Biochemist: How does a small helical binder cover a site where hydrophobic side chains lie among charges and exposed backbone groups? That is the problem posed by this YbjN domain-containing protein from Actinomycetes.

The target is: MSAADLNSLFERHCTDVGIAFERVDDSTFIATLKGEQKLAITVAFKMGTYALAVNIFVMRKPDENVELVHRYLLETNLKIFGLSYAVNHLGDIYLTGRLPLTLNEDDLDRLFGAVLRYADESFNKLVELGFESAIRREWAWRESRGESLENLQAFAHMIEE

The starting minibinder is: MTLEELFEEFAKILEEAGKEGGYKHIYGKQLVEEFKELYEEFKDRLSEDIQKKFDEIFEEYDK

Predicted complex (target, then binder):
């Protein structure tokens, strides 16, 4: 499959499902999804000689509970088709994988479904695990000033005793 | 969209996330880390105006 064929595949599929898409150079493509929990999800595709490499940033290096986060990621990897959670040299958490260059629209659809499930639907749980102290401090600070807590409601269970 | 337009959209997302404190410290910092890696890869292809805009956004998130 040529880069032009791949571009056509992305344009066709992403337009149909309403995913923002850009070919940023000869071999690099970026799709952007809006999540329910994760405000923006960037899926980077890099066309190599034998495979299309896929990388999705999930969460920055956890402030705390690093071992619990990593255990959750490793256990969840057993369930994910086509992608795996990974930790880079900075400690940031990605979903990563390699697709054959013979991929079709169904393969892309399955990929984006996995991205939504494991980057978006899991996002607040991962943030809760890795940034518990930051969430508790922000909640307390807003309460002390009478500021809105509406965009923190996903974490309300952490505060109630 | 072009590479420039993509990064302008990212800047809008980061600015919107920064308007409410909780987004800035919880969700905004996640997006900053995500977009910093993309920015470092592509910044030499972006106009000076866009580079200045992102440097200011990242500086604001570091406060």
């Amino acid at each position: 499959m040529s880069a032009a064929d791949l571009n056509s595949l992305f344009e066709r599929h992403c337009t149909d499902v309403g995913i923002a898409f850009e070919r940023v150079d000869d071999s690099t493509f970026i799709a952007t999804l809006k999540g329910e929990q994760k405000l923006a999800i960037t899926v980077a595709f890099k066309m190599g000689t034998y495979a299309l490499a896929v990388n999705i940033f999930v969460m920055r290096k956890p402030d705390e509970n690093v071992e619990l986060v990593h255990r959750y990621l490793l256990e969840t990897n057993l369930k994910i088709f086509g992608l795996s959670y990974a930790v880079n040299h900075l400690g940031d958490i990605y979903l990563t994988g390699r697709l054959p260059l013979t991929l079709n629209e169904d393969d892309l659809d399955r990929l984006f479904g996995a991205v939504l499930r494991y980057a978006d639907e899991s996002f607040n749980k991962l943030v809760e695990l890795g940034f518990e102290s930051a969430i508790r401090r922000e909640w307390a600070w807003r309460e002390s000033r009478g500021e809105s807590l509406e965009n923190l409601q996903a974490f309300a269970h952490m505060i109630e005793e | 969209m072009t590479l420039e337009e993509l990064f302008e959209e990212f800047a809008k997302i980061l600015e919107e996330a920064g308007k409410e404190g909780g987004y800035k410290h919880i969700y905004g910092k996640q997006l900053v880390e995500e977009f910093k890696e993309l920015y470092e890869e592509f910044k030499d292809r972006l106009s000076e105006d866009i580079q200045k805009k992102f440097d200011e956004i990242f500086e604001e998130y570091d406060k």

Structural biologist: It has to bury the greasy patches while giving partners to polar groups that lose their water. All structures and binding effects here are computed, not measured, and may be mistaken. Each candidate is compared with the reference, the best binder so far.

Biochemist: What does I26V+E34Y do in the second helix?

Structural biologist: Ile26 rests on target Ala134 and Ile135, while Glu34 pairs with target Lys38, hydrogen-bonds to Thr42 and touches Phe57. The pair is predicted to destabilize the complex. No reliable pose emerges; perhaps a ring cannot replace glutamate's polar contacts.

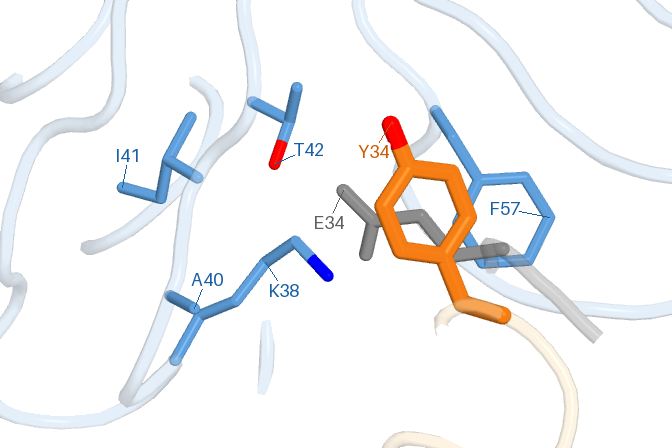
E34Y, with the old side chain gray, the new one orange, and target Lys38, Thr42 and Phe57 blue. Only one of the repeated predictions is pictured each time, with dashes for its possible hydrogen bonds; the text counts only contacts that most of the models share.

Biochemist: And E34W+L38Y?

Structural biologist: Glu34 and Leu38, a turn apart, both meet target Thr42. Destabilization is predicted again, with no dependable placement. Two large rings may crowd that strand.

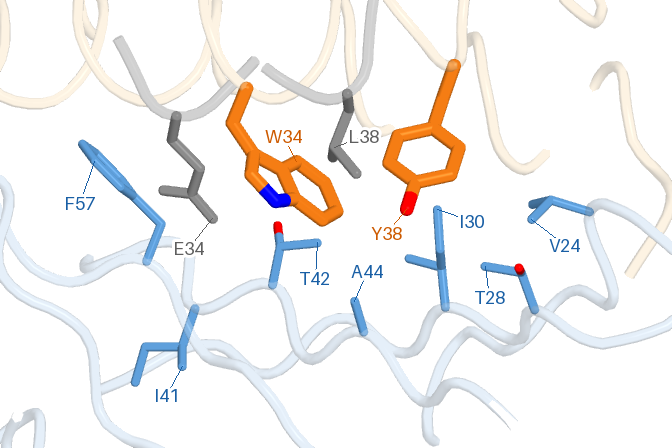
E34W+L38Y near target Ile30, Thr42 and Phe57.

Biochemist: What about L6F+E41N, one in each helix?

Structural biologist: Leu6 grazes target Ile30 and Thr32, and Glu41 forms a salt bridge with target Lys46. The predicted complex is less stable and its geometry uncertain. Removing the charge could contribute.

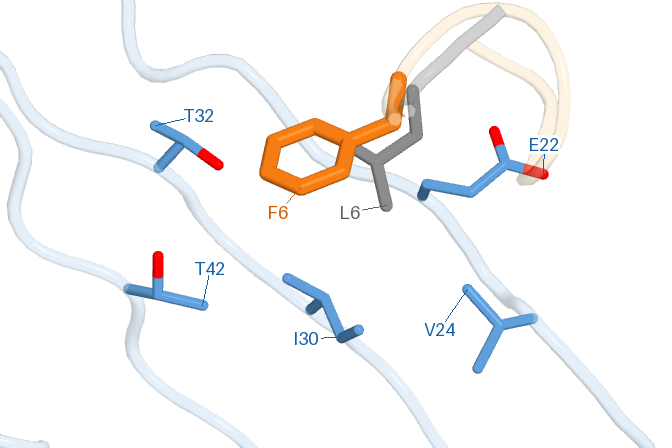
L6F, overlaid on the reference pose, near target Ile30 and Thr32.

Biochemist: How does Y27F+E37K fare?

Structural biologist: In the second helix, Tyr27 lies against target Phe123 and Phe155 and hydrogen-bonds to Asn124. Glu37 bonds to target Tyr94, close to the like-charged Asp92. This candidate is predicted to destabilize the complex. Without a trustworthy pose, I can only suggest that lost hydrogen bonds outweigh any relief of repulsion.

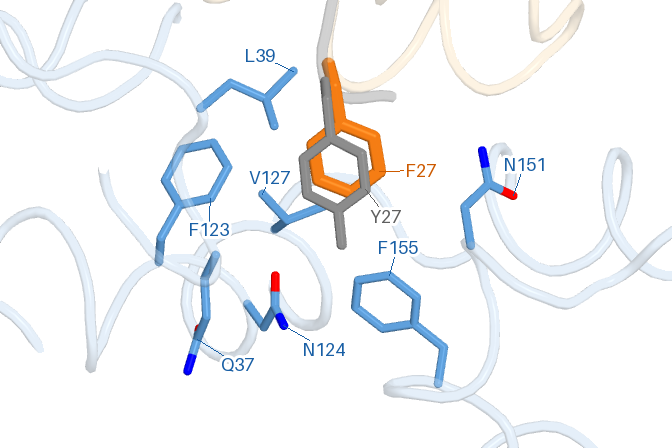
Y27F beside target Phe123, Asn124 and Phe155.

Biochemist: And F10Y+Y27K+E34Q?

Structural biologist: Phe10, in the first helix, only brushes target Thr32 and Thr42; Tyr27 and Glu34 sit as described. Together the substitutions are predicted to stabilize the complex greatly, and all enter the reference.

Tyr10 packs against both threonines and hydrogen-bonds to Thr32. Lys27 retains target Phe123 and Asn124 and adds a bond to the Gln37 backbone. Gln34 bonds to target Lys38 and the Ala40 backbone, still touching Phe57, although binder Glu41 loses its salt bridge. Better-matched hydrogen bonding probably helps, but no single substitution can take the credit.

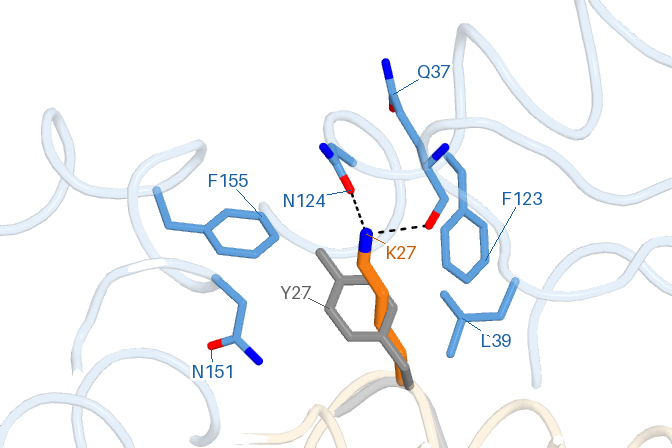
Y27K among target Gln37, Phe123 and Asn124.

Biochemist: What follows from M1R+Y23F+F35R?

Structural biologist: Terminal Met1 skims target Ala20 through Glu22, loop residue Tyr23 touches target Leu39 and Asn151, and Phe35 covers target Ala40. Strong destabilization is predicted, with no credible pose. Putting a charge against alanine may be costly.

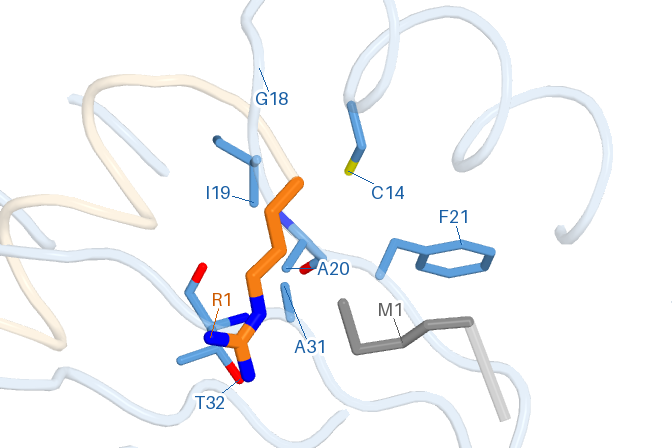
M1R, overlaid on the reference pose, near target Ala20 and Phe21.

Biochemist: And L3Q+F35L?

Structural biologist: Leu3 sits on target Val24, and Phe35 on target Ala40. These substitutions are predicted to destabilize the complex. Gln3 lies against target Glu22 instead, while Leu35 finds no lasting partner, suggesting poorer hydrophobic coverage.

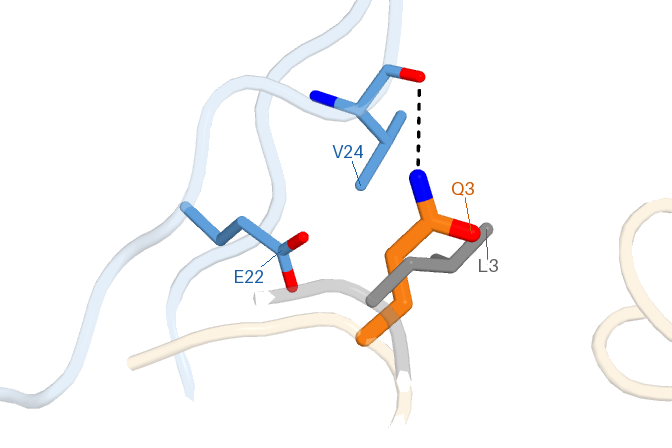
L3Q beside target Glu22 and Val24.

Biochemist: What about G21N+R45K, at the helix ends?

Structural biologist: Gly21 bonds through its backbone to target Asn151, and Arg45 to the backbone of target Val24. The pair is predicted to stabilize the complex and is carried forward. Asn21 keeps that backbone bond and adds one to target Arg142, plus a side-chain bond to Asn151. Lys45 pairs with target Asp25, and binder His25 now engages target Glu138 and Leu152. The gain may come from firmer anchoring at either end of the second helix.

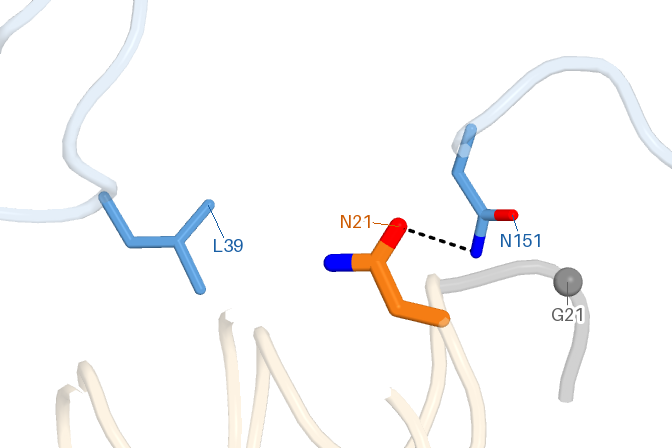
G21N near target Leu39 and Asn151, with the earlier binder overlaid on the new pose.

Biochemist: How about L31V+F35L?

Structural biologist: Leu31 nestles against target loop residues Leu39 and Ala40, while Phe35 now only grazes target Ala40 and Thr42. The prediction is a much less stable complex. Both replacements scarcely reach the target, so they are probably too small to fill the space.

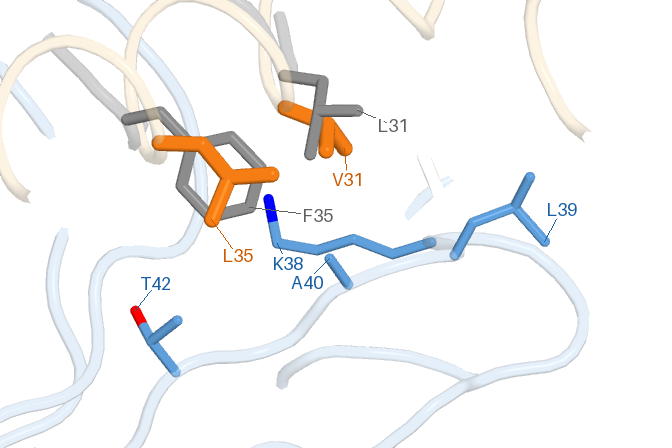
L31V+F35L facing target Leu39, Ala40 and Thr42.

Biochemist: And L6I+Q30E+E33D?

Structural biologist: Leu6 contacts target Glu22 and Ile30. Gln30 bonds to the backbone of target Arg60 and touches Phe123 and Phe131; Glu33 leans on that same arginine. This set is predicted to destabilize the complex substantially. Salt bridges do form, from Glu30 to target Lys38 and Asp33 to target Arg60, but the backbone bond disappears and Ile6 loses target Ile30. The ion pairs may not repay those losses.

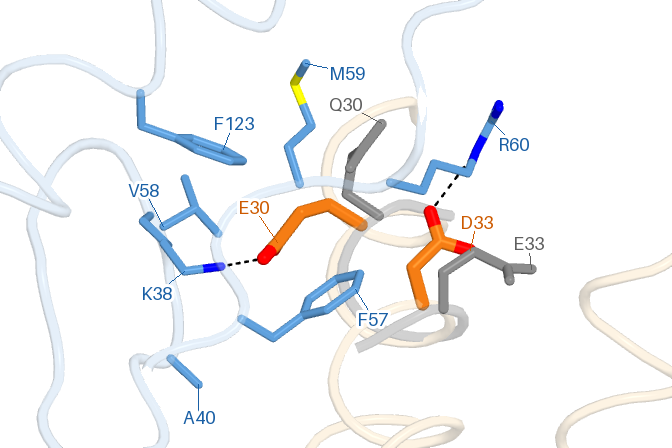
Q30E+E33D near target Lys38, Arg60 and Phe123.

Biochemist: What does K27R+E37Y do?

Structural biologist: Besides its hydrogen bonds, Lys27 now lies along target Leu39, Phe123 and Phe155. Glu37 touches target Phe57. A large destabilization is predicted. Arg27 retains only the bond to target Gln37, and Tyr37 hardly meets target Tyr94. Arginine's broad, flat tip may fit poorly where slender lysine threads through.

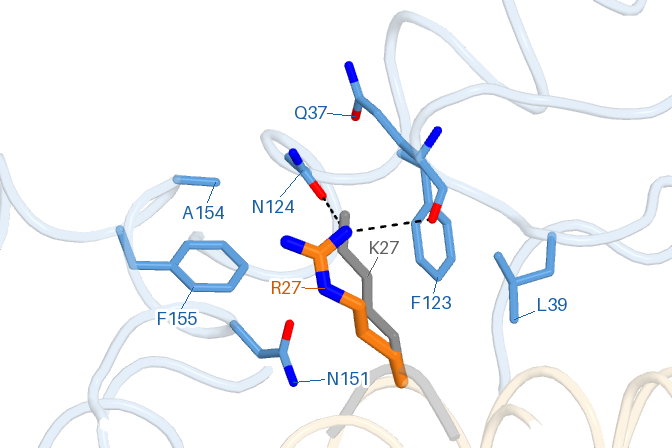
K27R among target Gln37, Leu39, Phe123 and Phe155.

Biochemist: And Y10L+G22N?

Structural biologist: Tyr10 engages target Thr32 and Thr42, whereas Gly22, in the loop, has no regular partner. The complex is predicted to lose much of its stability. Leu10 makes no sustained contact, Asn22 merely brushes target Arg142, and binder Asn21 releases target Asn151. Either lost tyrosine contacts or a disturbed turn could be responsible.

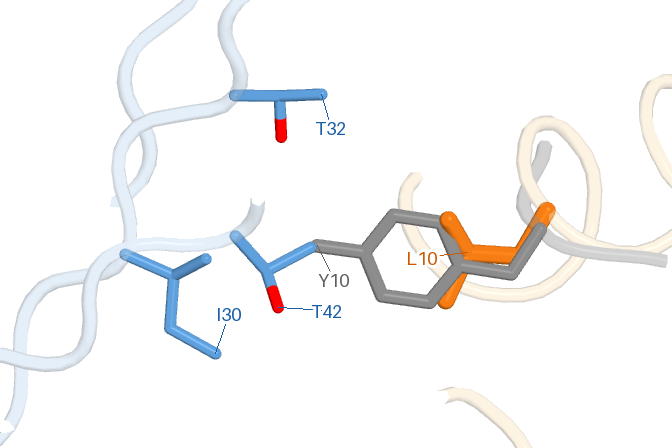
Y10L opposite target Ile30, Thr32 and Thr42.

Biochemist: What about H25I+K27E?

Structural biologist: Loop residue His25 bonds to target Glu138 and touches Asn151 and Leu152; Lys27 bonds to target Gln37 and Asn124. These changes are predicted to be strongly destabilizing. Ile25 makes only glancing contact, and Glu27 holds just target Leu39. Neither new side chain can donate a hydrogen bond, which plausibly matters here.

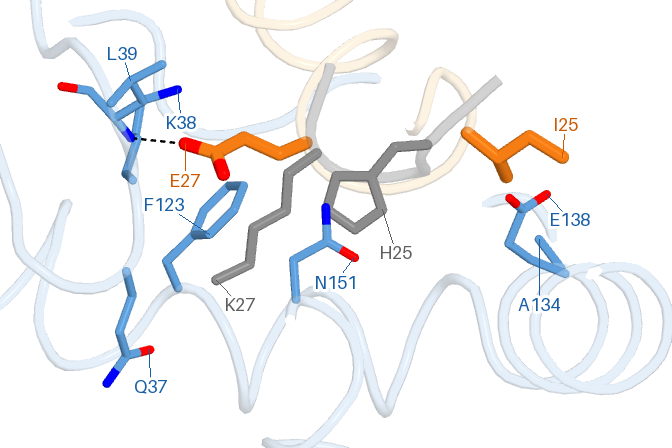
H25I+K27E near target Gln37, Leu39 and Glu138.

Biochemist: And E33P+F42M?

Structural biologist: Glu33 rests on target Arg60, and Phe42 on target Val24. Predicted stability falls sharply. Met42 keeps its partner, Pro33 meets target Phe57, and binder Leu3 leaves target Val24. Lacking a backbone amide hydrogen, proline may distort the second helix.

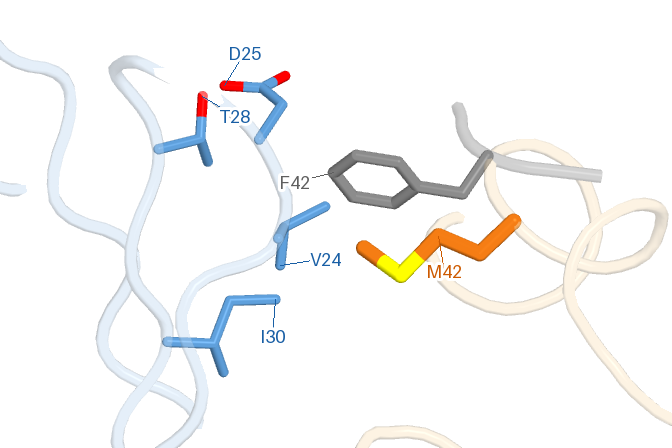
F42M beside target Val24 and Ile30.

Biochemist: How does T2K+I13M fare in the first helix?

Structural biologist: Thr2 has no persistent contact, and Ile13 just reaches target Ala40. This candidate is predicted to stabilize the complex and becomes the reference. Lys2 skims target Glu22 and Arg23, Met13 still only grazes target Ala40, and some contacts elsewhere vanish. The contacts do not explain the gain.

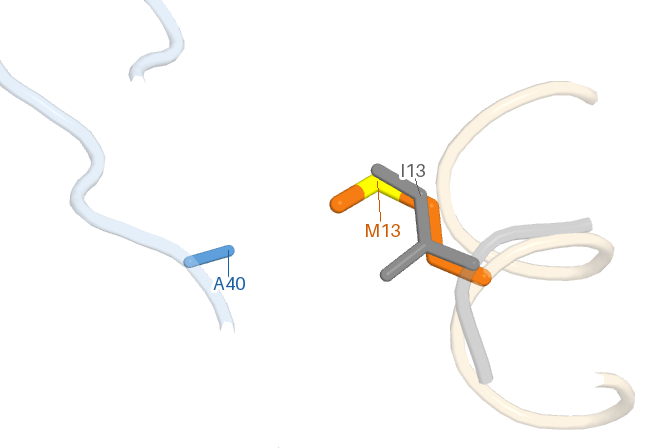
I13M beside target Ala40.

Biochemist: And K2G+K27R+E33D?

Structural biologist: Lys2 lies near target Glu22, Lys27 spans target Gln37 and the aromatic patch, and Glu33 touches target Arg60. Marked destabilization is predicted. The Gly2 backbone bonds to target Glu22 and Asp33 pairs with target Arg60, but Arg27 loses target Phe123, Asn124 and Phe155. That again suggests a poor fit for arginine, though it never appears alone.

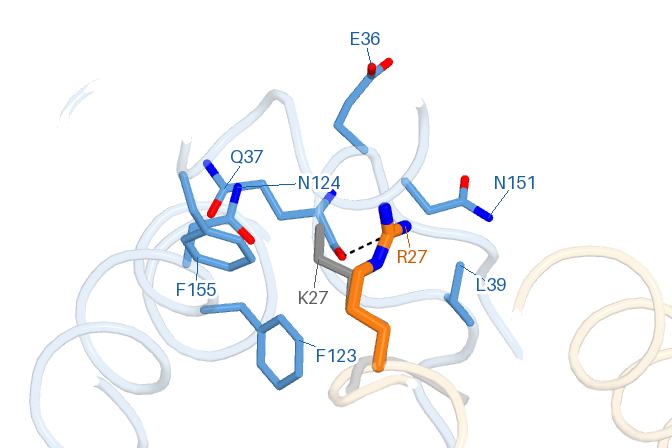
K27R near target Gln37, Leu39, Phe123 and Asn124.

Biochemist: What about K24R+L31H+Q34D?

Structural biologist: Loop residue Lys24 lies on target Trp141, and Leu31 on target Leu39 and Ala40. Gln34 bonds to target Lys38, Thr42 and the Ala40 backbone. The combination is predicted to destabilize the complex severely. Arg24 nearly loses the tryptophan, His31 contacts target Lys38, Leu39 and Phe123, and Asp34 trades the hydrogen-bond network for a salt bridge to target Lys38. Aspartate, shorter and without a donor, probably cannot sustain that network.

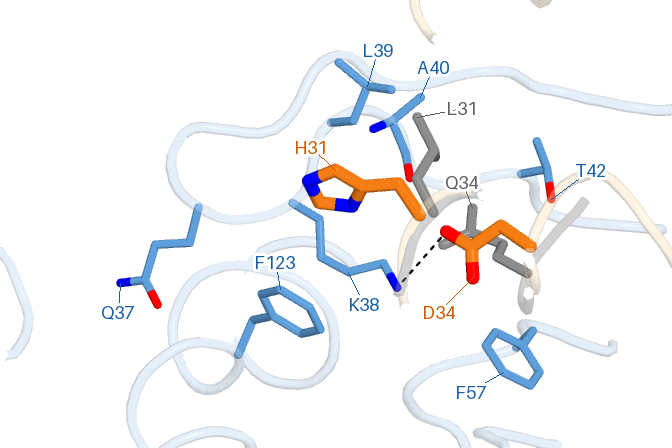
L31H+Q34D among target Lys38, Leu39, Ala40 and Thr42.

Biochemist: And L6K+Q34I?

Structural biologist: Leu6 covers target Ile30, and Gln34 makes those same bonds. The predicted complex is far less stable, with no well-defined pose. A charge on a greasy patch and a hydrocarbon among polar partners could both be mismatches.

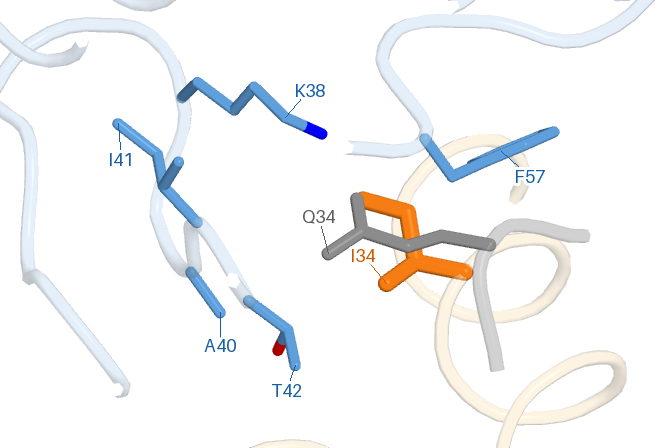
Q34I near target Lys38, Ala40, Thr42 and Phe57.

Biochemist: Which design comes out best overall?

Structural biologist: The one carrying T2K+F10Y+I13M+G21N+Y27K+E34Q+R45K. It is predicted to form a far more stable complex than the starting binder, with a confidently modelled interface.

Its sequence is: MKLEELFEEYAKMLEEAGKENGYKHIKGKQLVEQFKELYEEFKDKLSEDIQKKFDEIFEEYDK

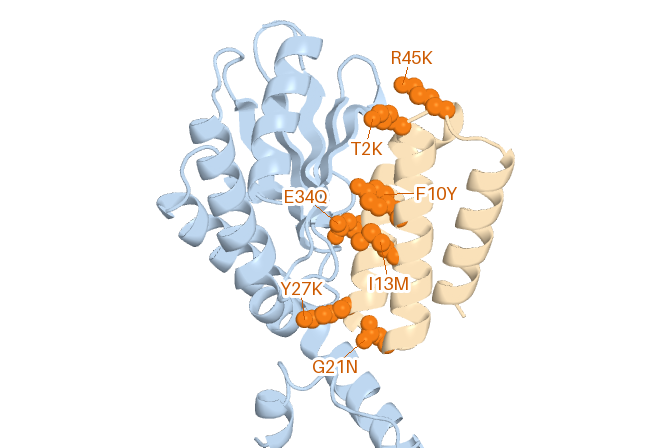
The whole final complex, with the target pale blue, the binder pale orange and side chains that differ from the start as orange spheres.

Biochemist: So what does this target want from a binder?

Structural biologist: The predictions favor a second helix whose long polar side chains both pack and hydrogen-bond to target backbone: Lys27 to Gln37, Gln30 to Arg60, and Gln34 to Ala40. They favor leucine-sized bulk at binder position 31, Tyr10 against the target's threonines, and hydrophobic Leu3, Leu6, Leu38 and Phe42 over target Val24 and Ile30. At the edges, Asn21 and His25 supply hydrogen bonds, while Glu41 and Lys45 complement target Lys46 and Asp25.

Because substitutions come in groups, individual preferences remain inferences. Still, the predictions argue against arginine or glutamate at binder position 27, aromatic or purely hydrophobic residues at 34, smaller side chains at 10, 31 or 35, and proline within the second helix. They also disfavor gaining a salt bridge at the expense of the central hydrogen bonds and packing.